# A helical minibinder against an Acinetobacter methyltransferase domain

The target is a methyltransferase domain-containing protein from Acinetobacter, possibly represented here by a single domain. The site spans its N-terminal helices, the loop between them and a neighboring face of β-strands.

Target sequence: MSQIFAELTQDQPHRPILEFALQYVDSSLPRVVIDCGCGAGNEAAFLLKHDYLVYAFDPSEAAQLACQHRFKNHPKFFFSNHIFEDYSYPSASIIVALFSLFFCAPSQIDHVFAKMKHALPQGGILLIQLLGQDDPWLSKQSQTMKGFNRQQIEQLFIEDYEILLNQETRTEHPNAYGKMKFWNFHTLILKKI

Starting binder, 63 residues with two helices: MRLDPELQAALAKLLKAWLRVYTASQRSRDDEEGRDELRRAYRAFERAYDAFQKAFREYRRRQ

Structure prediction before any mutation:
């Protein structure tokens, strides 16, 4: 994410799927969120305004600079310049990873899932997106990305999570260079039981 | 959990609108066309968000 696009993004709202997912969090749980791959901090800004304590991480220097500027020394905001694989996940009521888990190394992603699951209490929420098995990124980047189908997602979570949402996106849409690309990914809301 | 067809359709539109925001955000920052597209993508996203929230409220009333 470039610095100029990060600045433009700061004036924009959070992704509203976050508000939708928050309706499912057990109200007795503390107001603590982990924002994985937080970018310019649009989700964090919303959460801080609503009195959440926010642990955020992003490996991007642009994200670090944007969040430092935006939040400065906000007492409930904690940023780490880490990737999924290296982050130490504190206890949290909801973990958010929107358009960020696609880039987690395939050899590490099961370990990352285990860390996220451990960080959540009963009634906690995972709001995550996973790359689908039919996305063409897999043919070009198979060593750096792992795709999932519905059966694999169910097997990963069915024993200890209620799958509140598994919305699969399958669509043709231009990529960042204007070239048409088929997109396949899952948007998941999972509640720990 | 299965959402009703109307809510699922609204969610699909919302996710597609976000994909437009995502792809616009990956463009060069020195491109005024890119900035205009990002603004347009966010405006479309706000409309899809409002439609989704309306559909969700209707879904909850029926449960």
């Amino acid at each position: 994410m470039s610095q100029i696009f990060a600045e433009l993004t700061q004036d924009q709202p959070h992704r509203p799927i976050l508000e939708f997912a928050l309706q499912y969090v057990d109200s007795s749980l503390p107001r603590v969120v982990i924002d994985c791959g937080c970018g310019a901090g649009n989700e964090a800004a919303f959460l801080l305004k609503h009195d959440y304590l926010v642990y955020a991480f992003d490996p991007s220097e642009a994200a670090q600079l944007a969040c430092q500027h935006r939040f400065k020394n906000h007492p409930k905001f904690f940023f780490s310049n880490h990737i999924f694989e290296d982050y130490s996940y504190p206890s949290a009521s909801i973990i958010v990873a929107l358009f960020s888990l696609f880039f987690c190394a395939p050899s590490q992603i099961d370990h990352v899932f285990a860390k996220m699951k451990h960080a959540l209490p009963q009634g906690g929420i995972l709001l995550i997106q996973l790359l689908g098995q039919d996305d063409p990124w897999l043919s070009k980047q198979s060593q750096t990305m792992k795709g999932f189908n519905r059966q694999q997602i169910e097997q990963l979570f069915i024993e200890d999570y209620e799958i509140l949402l598994n919305q699969e996106t399958r669509t043709e849409h231009p990529n960042a260079y204007g070239k048409m690309k088929f997109w396949n990914f899952h948007t998941l809301i999972l509640k720990k039981i | 959990m299965r959402l009703d067809p109307e809510l699922q359709a609204a969610l699909a539109k919302l996710l597609k609108a976000w994909l437009r925001v995502y792809t616009a955000s990956q463009r060069s920052r020195d491109d005024e066309e890119g900035r205009d597209e990002l603004r347009r993508a966010y405006r479309a996203f706000e409309r899809a968000y409002d439609a989704f929230q309306k559909a969700f409220r209707e879904y909850r009333r029926r449960q």

All structures and effects on binding here come from structure prediction, and none has been measured. Each variant is built on the best design so far, the parent sequence, and compared with it.

## Helix 1 across the target's R15 and P16

After W18E, the binder is predicted to gain affinity over the parent sequence. Like the tryptophan, this helix 1 glutamate lies against target R15 and F99, and an acid plausibly suits the arginine better. Nearby, binder L19 picks up target F185, and binder T23 hydrogen-bonds to target H173. W18E is carried forward.

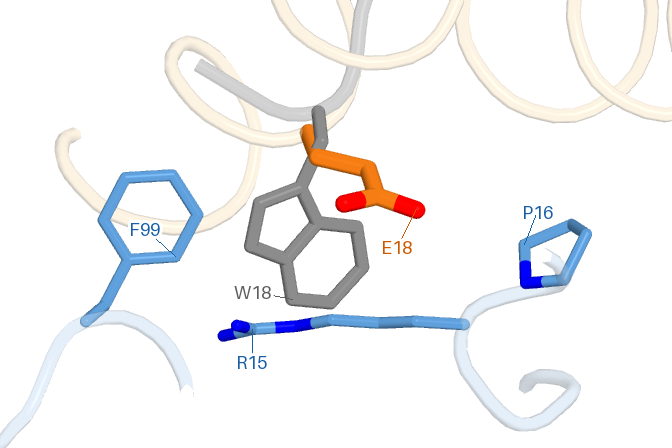
W18E beside target R15, P16 and F99, with the old side chain gray, the new one orange and target residues blue, as in all close-ups. Each close-up shows one of several predicted models, with close polar atoms joined by dashes; the description keeps to bonds found in a majority of the models.

For R20M+Y22F+R27Q, the predicted outcome is no real change in affinity. Binder M20 keeps target H173, F22 adds target F103 and W183 to F99, and Q27 adds target A176 to F5. The extra contacts bring no evident benefit, and the parent sequence stays.

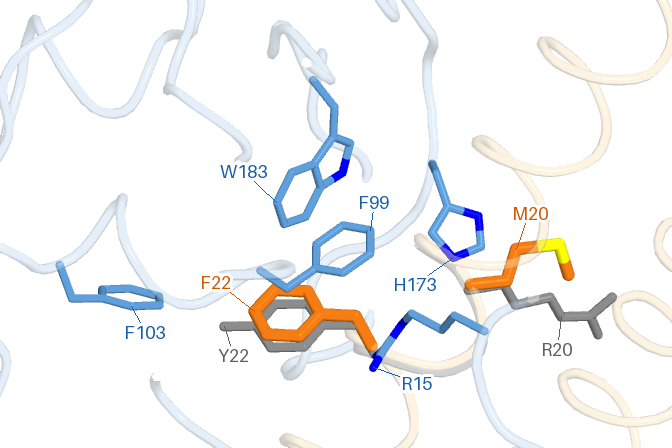
Y22F and R20M with target R15, F99, F103, H173 and W183.

The binder bearing L7Y+L14Y+F56L is expected to fall far short of the parent sequence. It cannot be placed reliably on the target. A tyrosine may crowd target P16, where binder L14 sat, but either other substitution could be responsible.

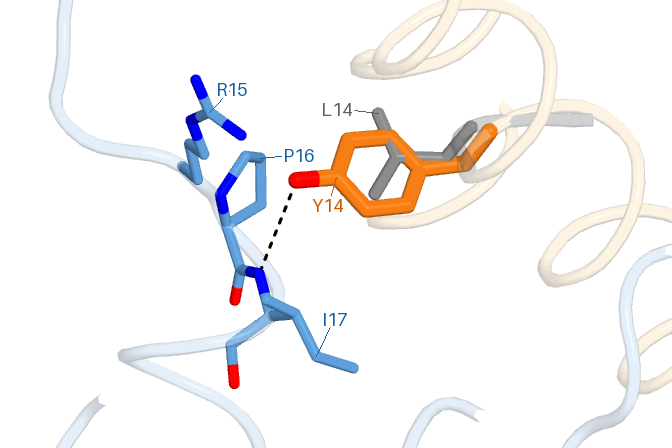
L14Y near target R15, P16 and I17.

## The target's N-terminal helix and its surroundings

With L3M+L15S+Y42F, binding should weaken. Binder M3 keeps target L165, and F42 trades target T9 for P13 while holding Q12. On helix 1, S15 gives up the leucine's packing against target Q167 and T187 for a hydrogen bond to T169. That lost packing is a likely cost, though it is not isolated here.

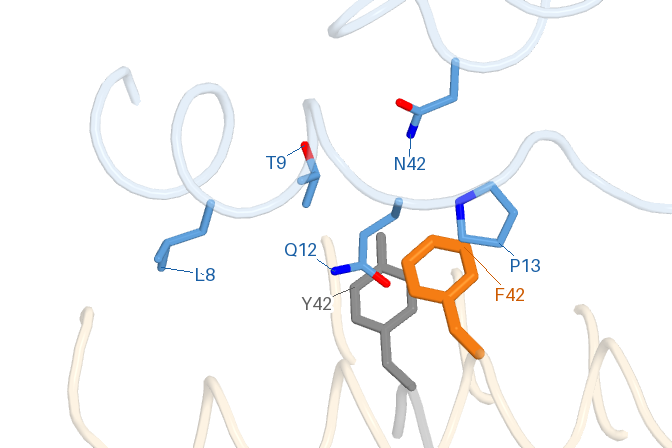
Y42F among target L8, T9, Q12, P13 and N42.

Set against the parent sequence, R35H+Y42G is predicted to bind less well. On helix 2, H35 keeps target I4, adds L8 and hydrogen-bonds to S2, but G42 lets go of target T9 and Q12. Glycine also tends to destabilize helices, making it the likelier culprit.

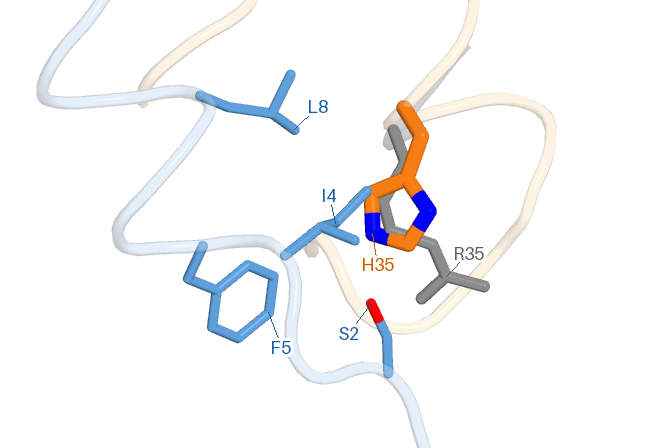
R35H with target S2, I4, F5 and L8.

After E18Y, the binder shows a large predicted loss of affinity, and no dependable binding mode emerges. Removing the acid beside target R15 probably contributes. Yet tryptophan gave a defined complex here, so aromatic bulk alone cannot explain the severity.

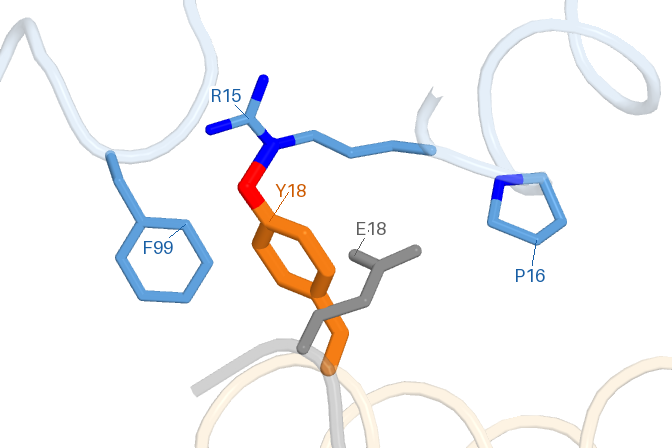
E18Y beside target R15, P16 and F99.

For Y42K, the prediction is essentially unchanged affinity. The lysine keeps target Q12 but loses T9, and binder L38 slips off target F5. Position 42 apparently needs no ring, and a long side chain reaching Q12 may be enough. The tyrosine stays.

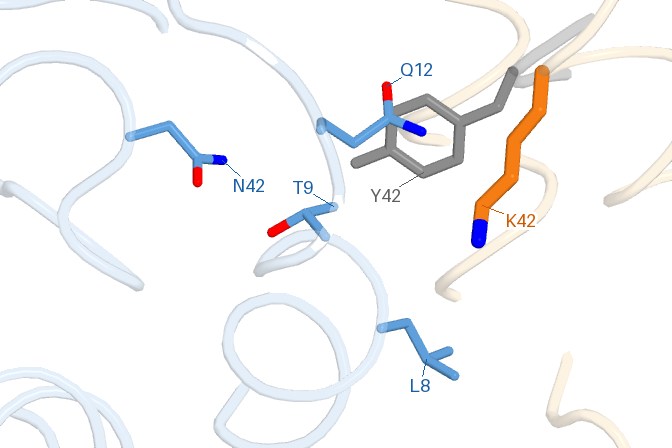
Y42K among target L8, T9, Q12 and N42.

The binder bearing R39I is modelled to perform like the parent sequence. The helix 2 arginine only grazed target L8, whereas isoleucine rests on F5. Binder E18 gains a salt bridge to target R15, but binder L11 loses target Q167 and binder Y42 loses target T9. These shifts may cancel, and R39I is not kept.

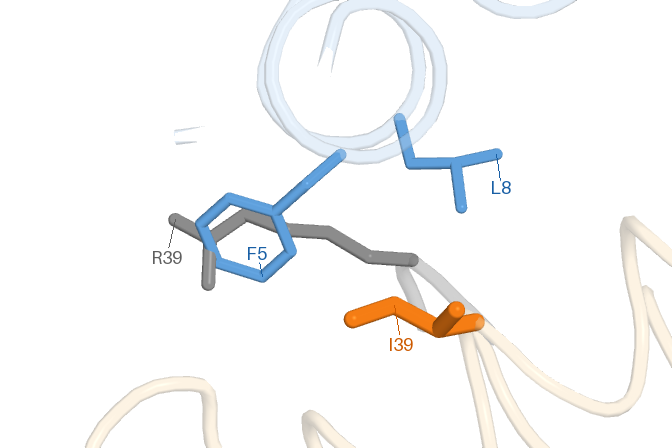
R39I next to target F5 and L8.

With L15Q+D30W+F56L, the hold on the target is expected to loosen. Binder Q15 hydrogen-bonds to target Q167 and T187 but no longer packs against the latter. In the binder's connecting loop, W30 finds no lasting partner, while on helix 2, L56 keeps target F20 and loses Q23. The new hydrogen bonds evidently do not offset the combined costs.

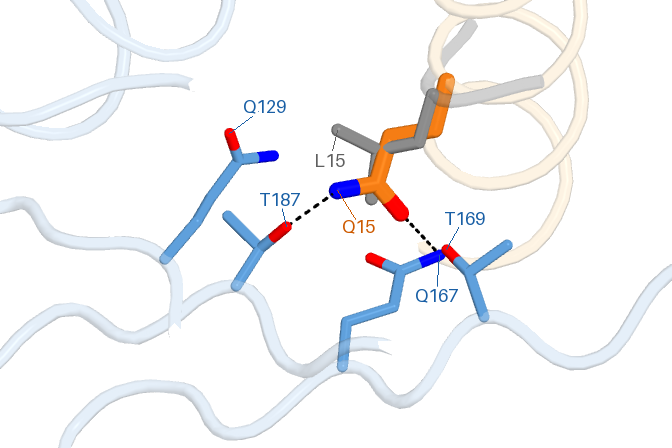
L15Q facing target Q129, Q167, T169 and T187.

Compared with the parent sequence, R29L comes out ahead in predicted binding. The loop arginine only brushed target F5, whereas leucine settles against I4 and F5, a nonpolar patch that should prefer it to a charge. Binder E18 also forms a salt bridge with target R15, although binder L38 loses target F5 and binder F52 loses target F20. R29L joins the parent sequence.

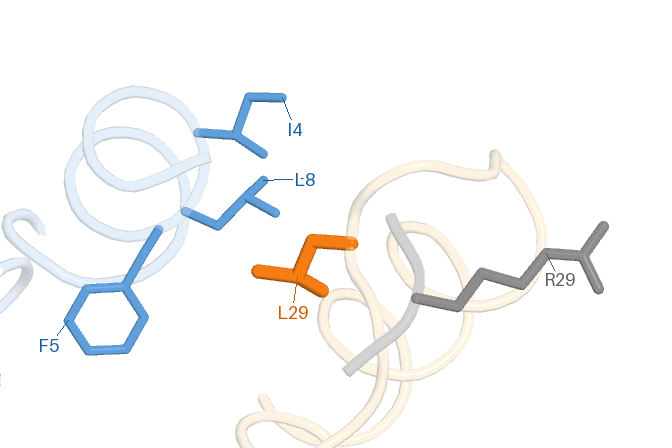
R29L with target I4, F5 and L8, the old binder superimposed on the new pose.

## The strand face and the flanking helices

After L7F+L19Q, predicted affinity is on a par with the parent sequence, which is retained. Binder F7 meets target F20 as the leucine did. Binder Q19 keeps target F99 and F185 but loses H173 and W183, while binder E18 gains a hydrogen bond to the backbone of target I17, perhaps compensating.

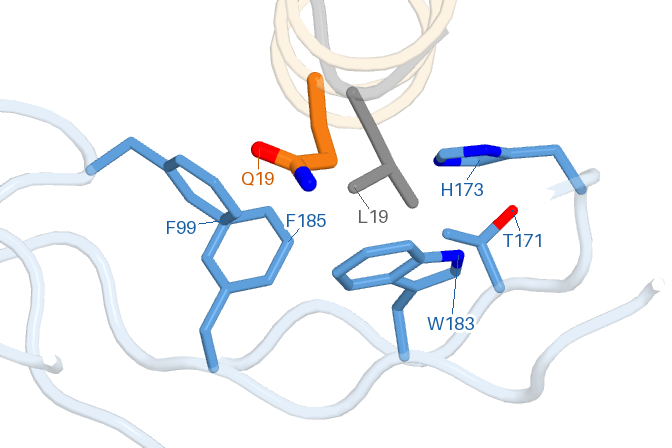
L19Q among target F99, T171, H173, W183 and F185.

For L14F+R35M+Y42E, the predicted outcome is a severe loss of affinity. No trustworthy complex forms, so there are no new contacts to interpret. This is the second such result with an aromatic at binder position 14, hinting at limited room over target P16, but both variants carry other substitutions.

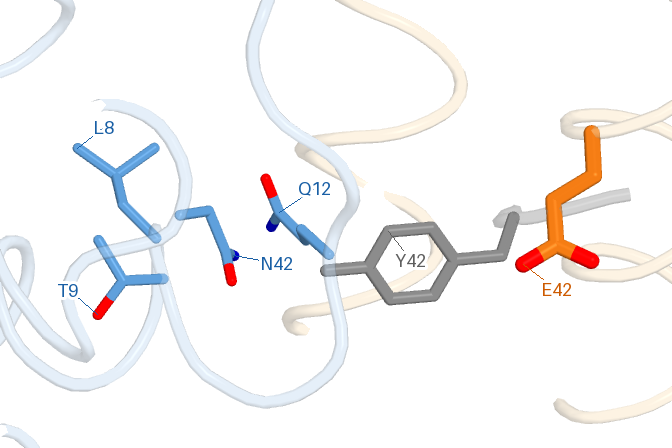
Y42E near target L8, T9, Q12 and N42.

The binder bearing L15A is predicted to do far worse than the parent sequence. Leucine covered target Q167 and T187, whereas alanine hardly reaches Q167 and T169. Binder L11, one turn away, also loses target L165 and Q167. This lone substitution suggests that L15 anchors helix 1 on the strands through nonpolar bulk, consistent with the serine and glutamine variants.

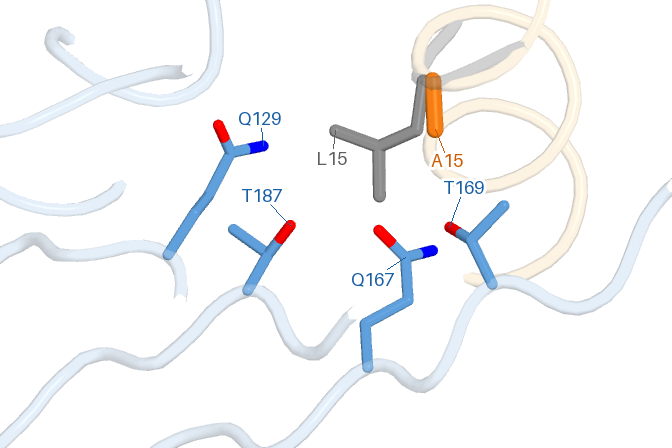
L15A facing target Q129, Q167, T169 and T187.

With M1L+K16N+T23N, binding should weaken sharply. Binder L1 and N16 keep their predecessors' partners. Binder N23 stays on target N175 and W183, exchanging its H173 contact for a hydrogen bond to the P174 backbone. Asparagine is a poor helix former and helix 1 receives two, but the contacts alone do not explain so large a drop.

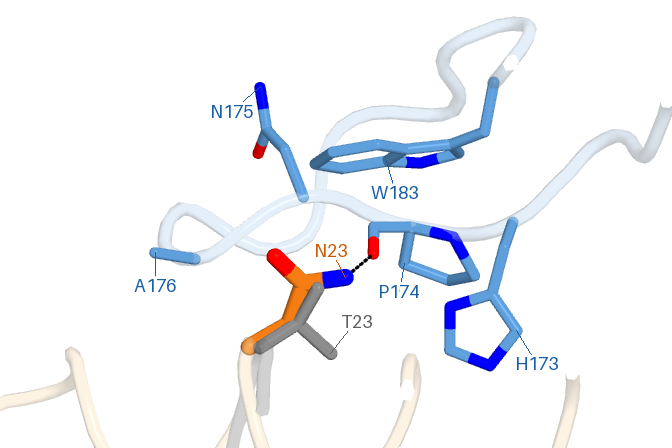
T23N with target H173, P174, N175, A176 and W183.

Measured only in the model, F56Y binds less well than the parent sequence. The tyrosine keeps target F20 and Q23 and adds a hydrogen bond to Q23, but loses E19. Binder Q53 also loses its hydrogen bond to target E19, and binder E18 its salt bridge to target R15. Accommodating the hydroxyl may shift the binder unfavorably.

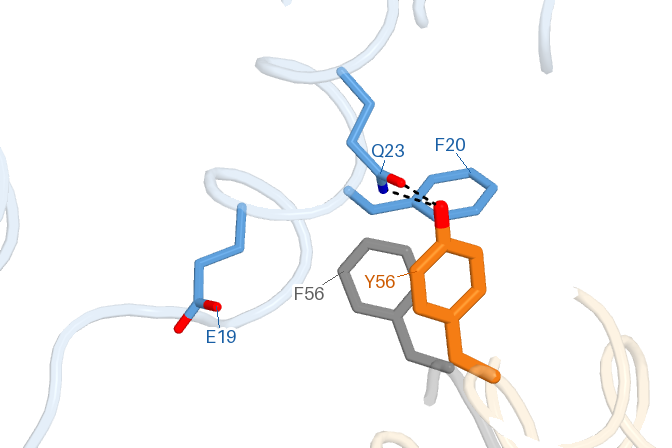
F56Y against target E19, F20 and Q23.

After L38A+E46Q, the binder is expected to lose much of its affinity. Alanine scarcely reaches target L8, which the leucine packed against, and binder R39 loses L8 too. Binder position 46 has no consistent target partner either way, so trimming L38 is the more plausible cause, though untested alone.

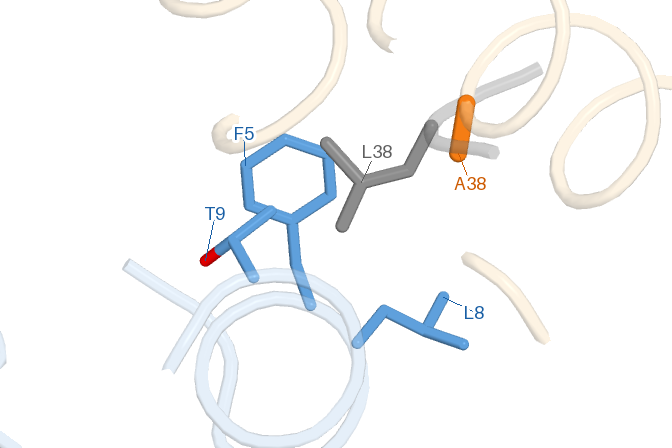
L38A beside target F5, L8 and T9.

For D4S+T23I, the prediction is a gain in affinity. Binder position 4 stays clear of the target, and I23 meets the same target residues as threonine: H173, N175 and W183. A more hydrophobic side chain may suit those rings better, but the contacts do not show which substitution helps. Both are carried forward.

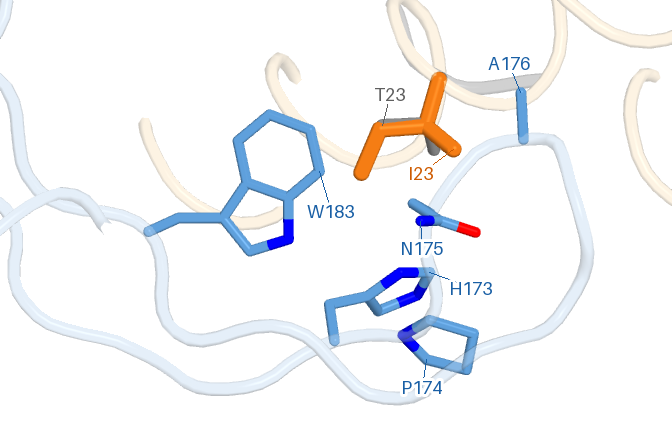
T23I with target H173, P174, N175, A176 and W183.

The binder bearing F45M+F56H+Y59W is predicted to outperform the parent sequence. All three helix 2 positions give up contacts: M45 keeps target P16 but not P13, H56 keeps only target F20, and W59 leaves F20. Meanwhile binder L15 reaches target I17, and binder E18 leaves target F99 for P16 and a hydrogen bond to the I17 backbone. Helix 1 may seat better, though no single substitution can be credited. All three are kept.

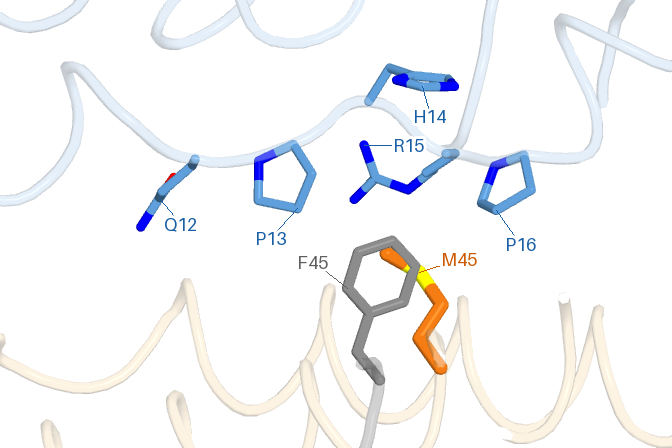
F45M along target Q12, P13, H14, R15 and P16.

## What the target wants

The best design carries D4S+W18E+T23I+R29L+F45M+F56H+Y59W. It has a confidently modelled interface and is predicted to bind far better than the starting binder.

Final sequence: MRLSPELQAALAKLLKAELRVYIASQRSLDDEEGRDELRRAYRAMERAYDAFQKAHREWRRRQ

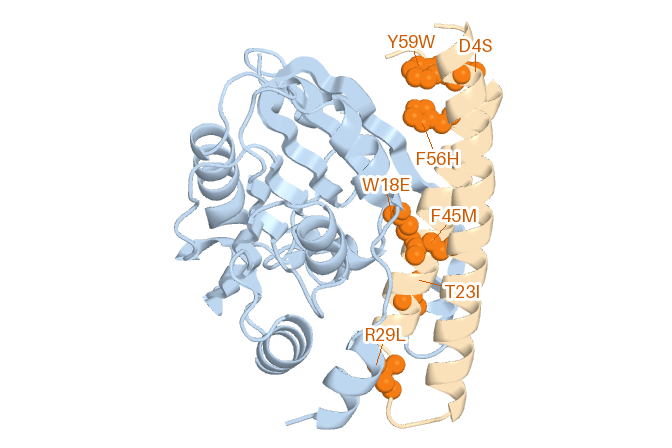
The final complex, with the target pale blue, the binder pale orange and side chains that differ from the start as orange spheres.

On helix 1, the predictions favor leucine at 15 over target I17, Q167 and T187, and glutamate at 18 beside target R15 and the I17 backbone. Both are supported by single substitutions, as is loop leucine 29 on the nonpolar face of the target's N-terminal helix. With less certainty, they favor isoleucine at 23 against target H173 and W183, leucine at 14 over target P16, and leucine at 38, near target L8. Binder position 42 accepts tyrosine or lysine at target Q12, and phenylalanine or, in combination, histidine serves at 56 over target F20.

The predictions argue against small or polar side chains at binder position 15 and tyrosine at 18 or 56. From combined substitutions only, they also discourage aromatics at 14, asparagine at 16 or 23, alanine at 38 and glycine at 42. Above all, they favor preserving nonpolar packing, since variants that trade it for a side-chain hydrogen bond fare worse.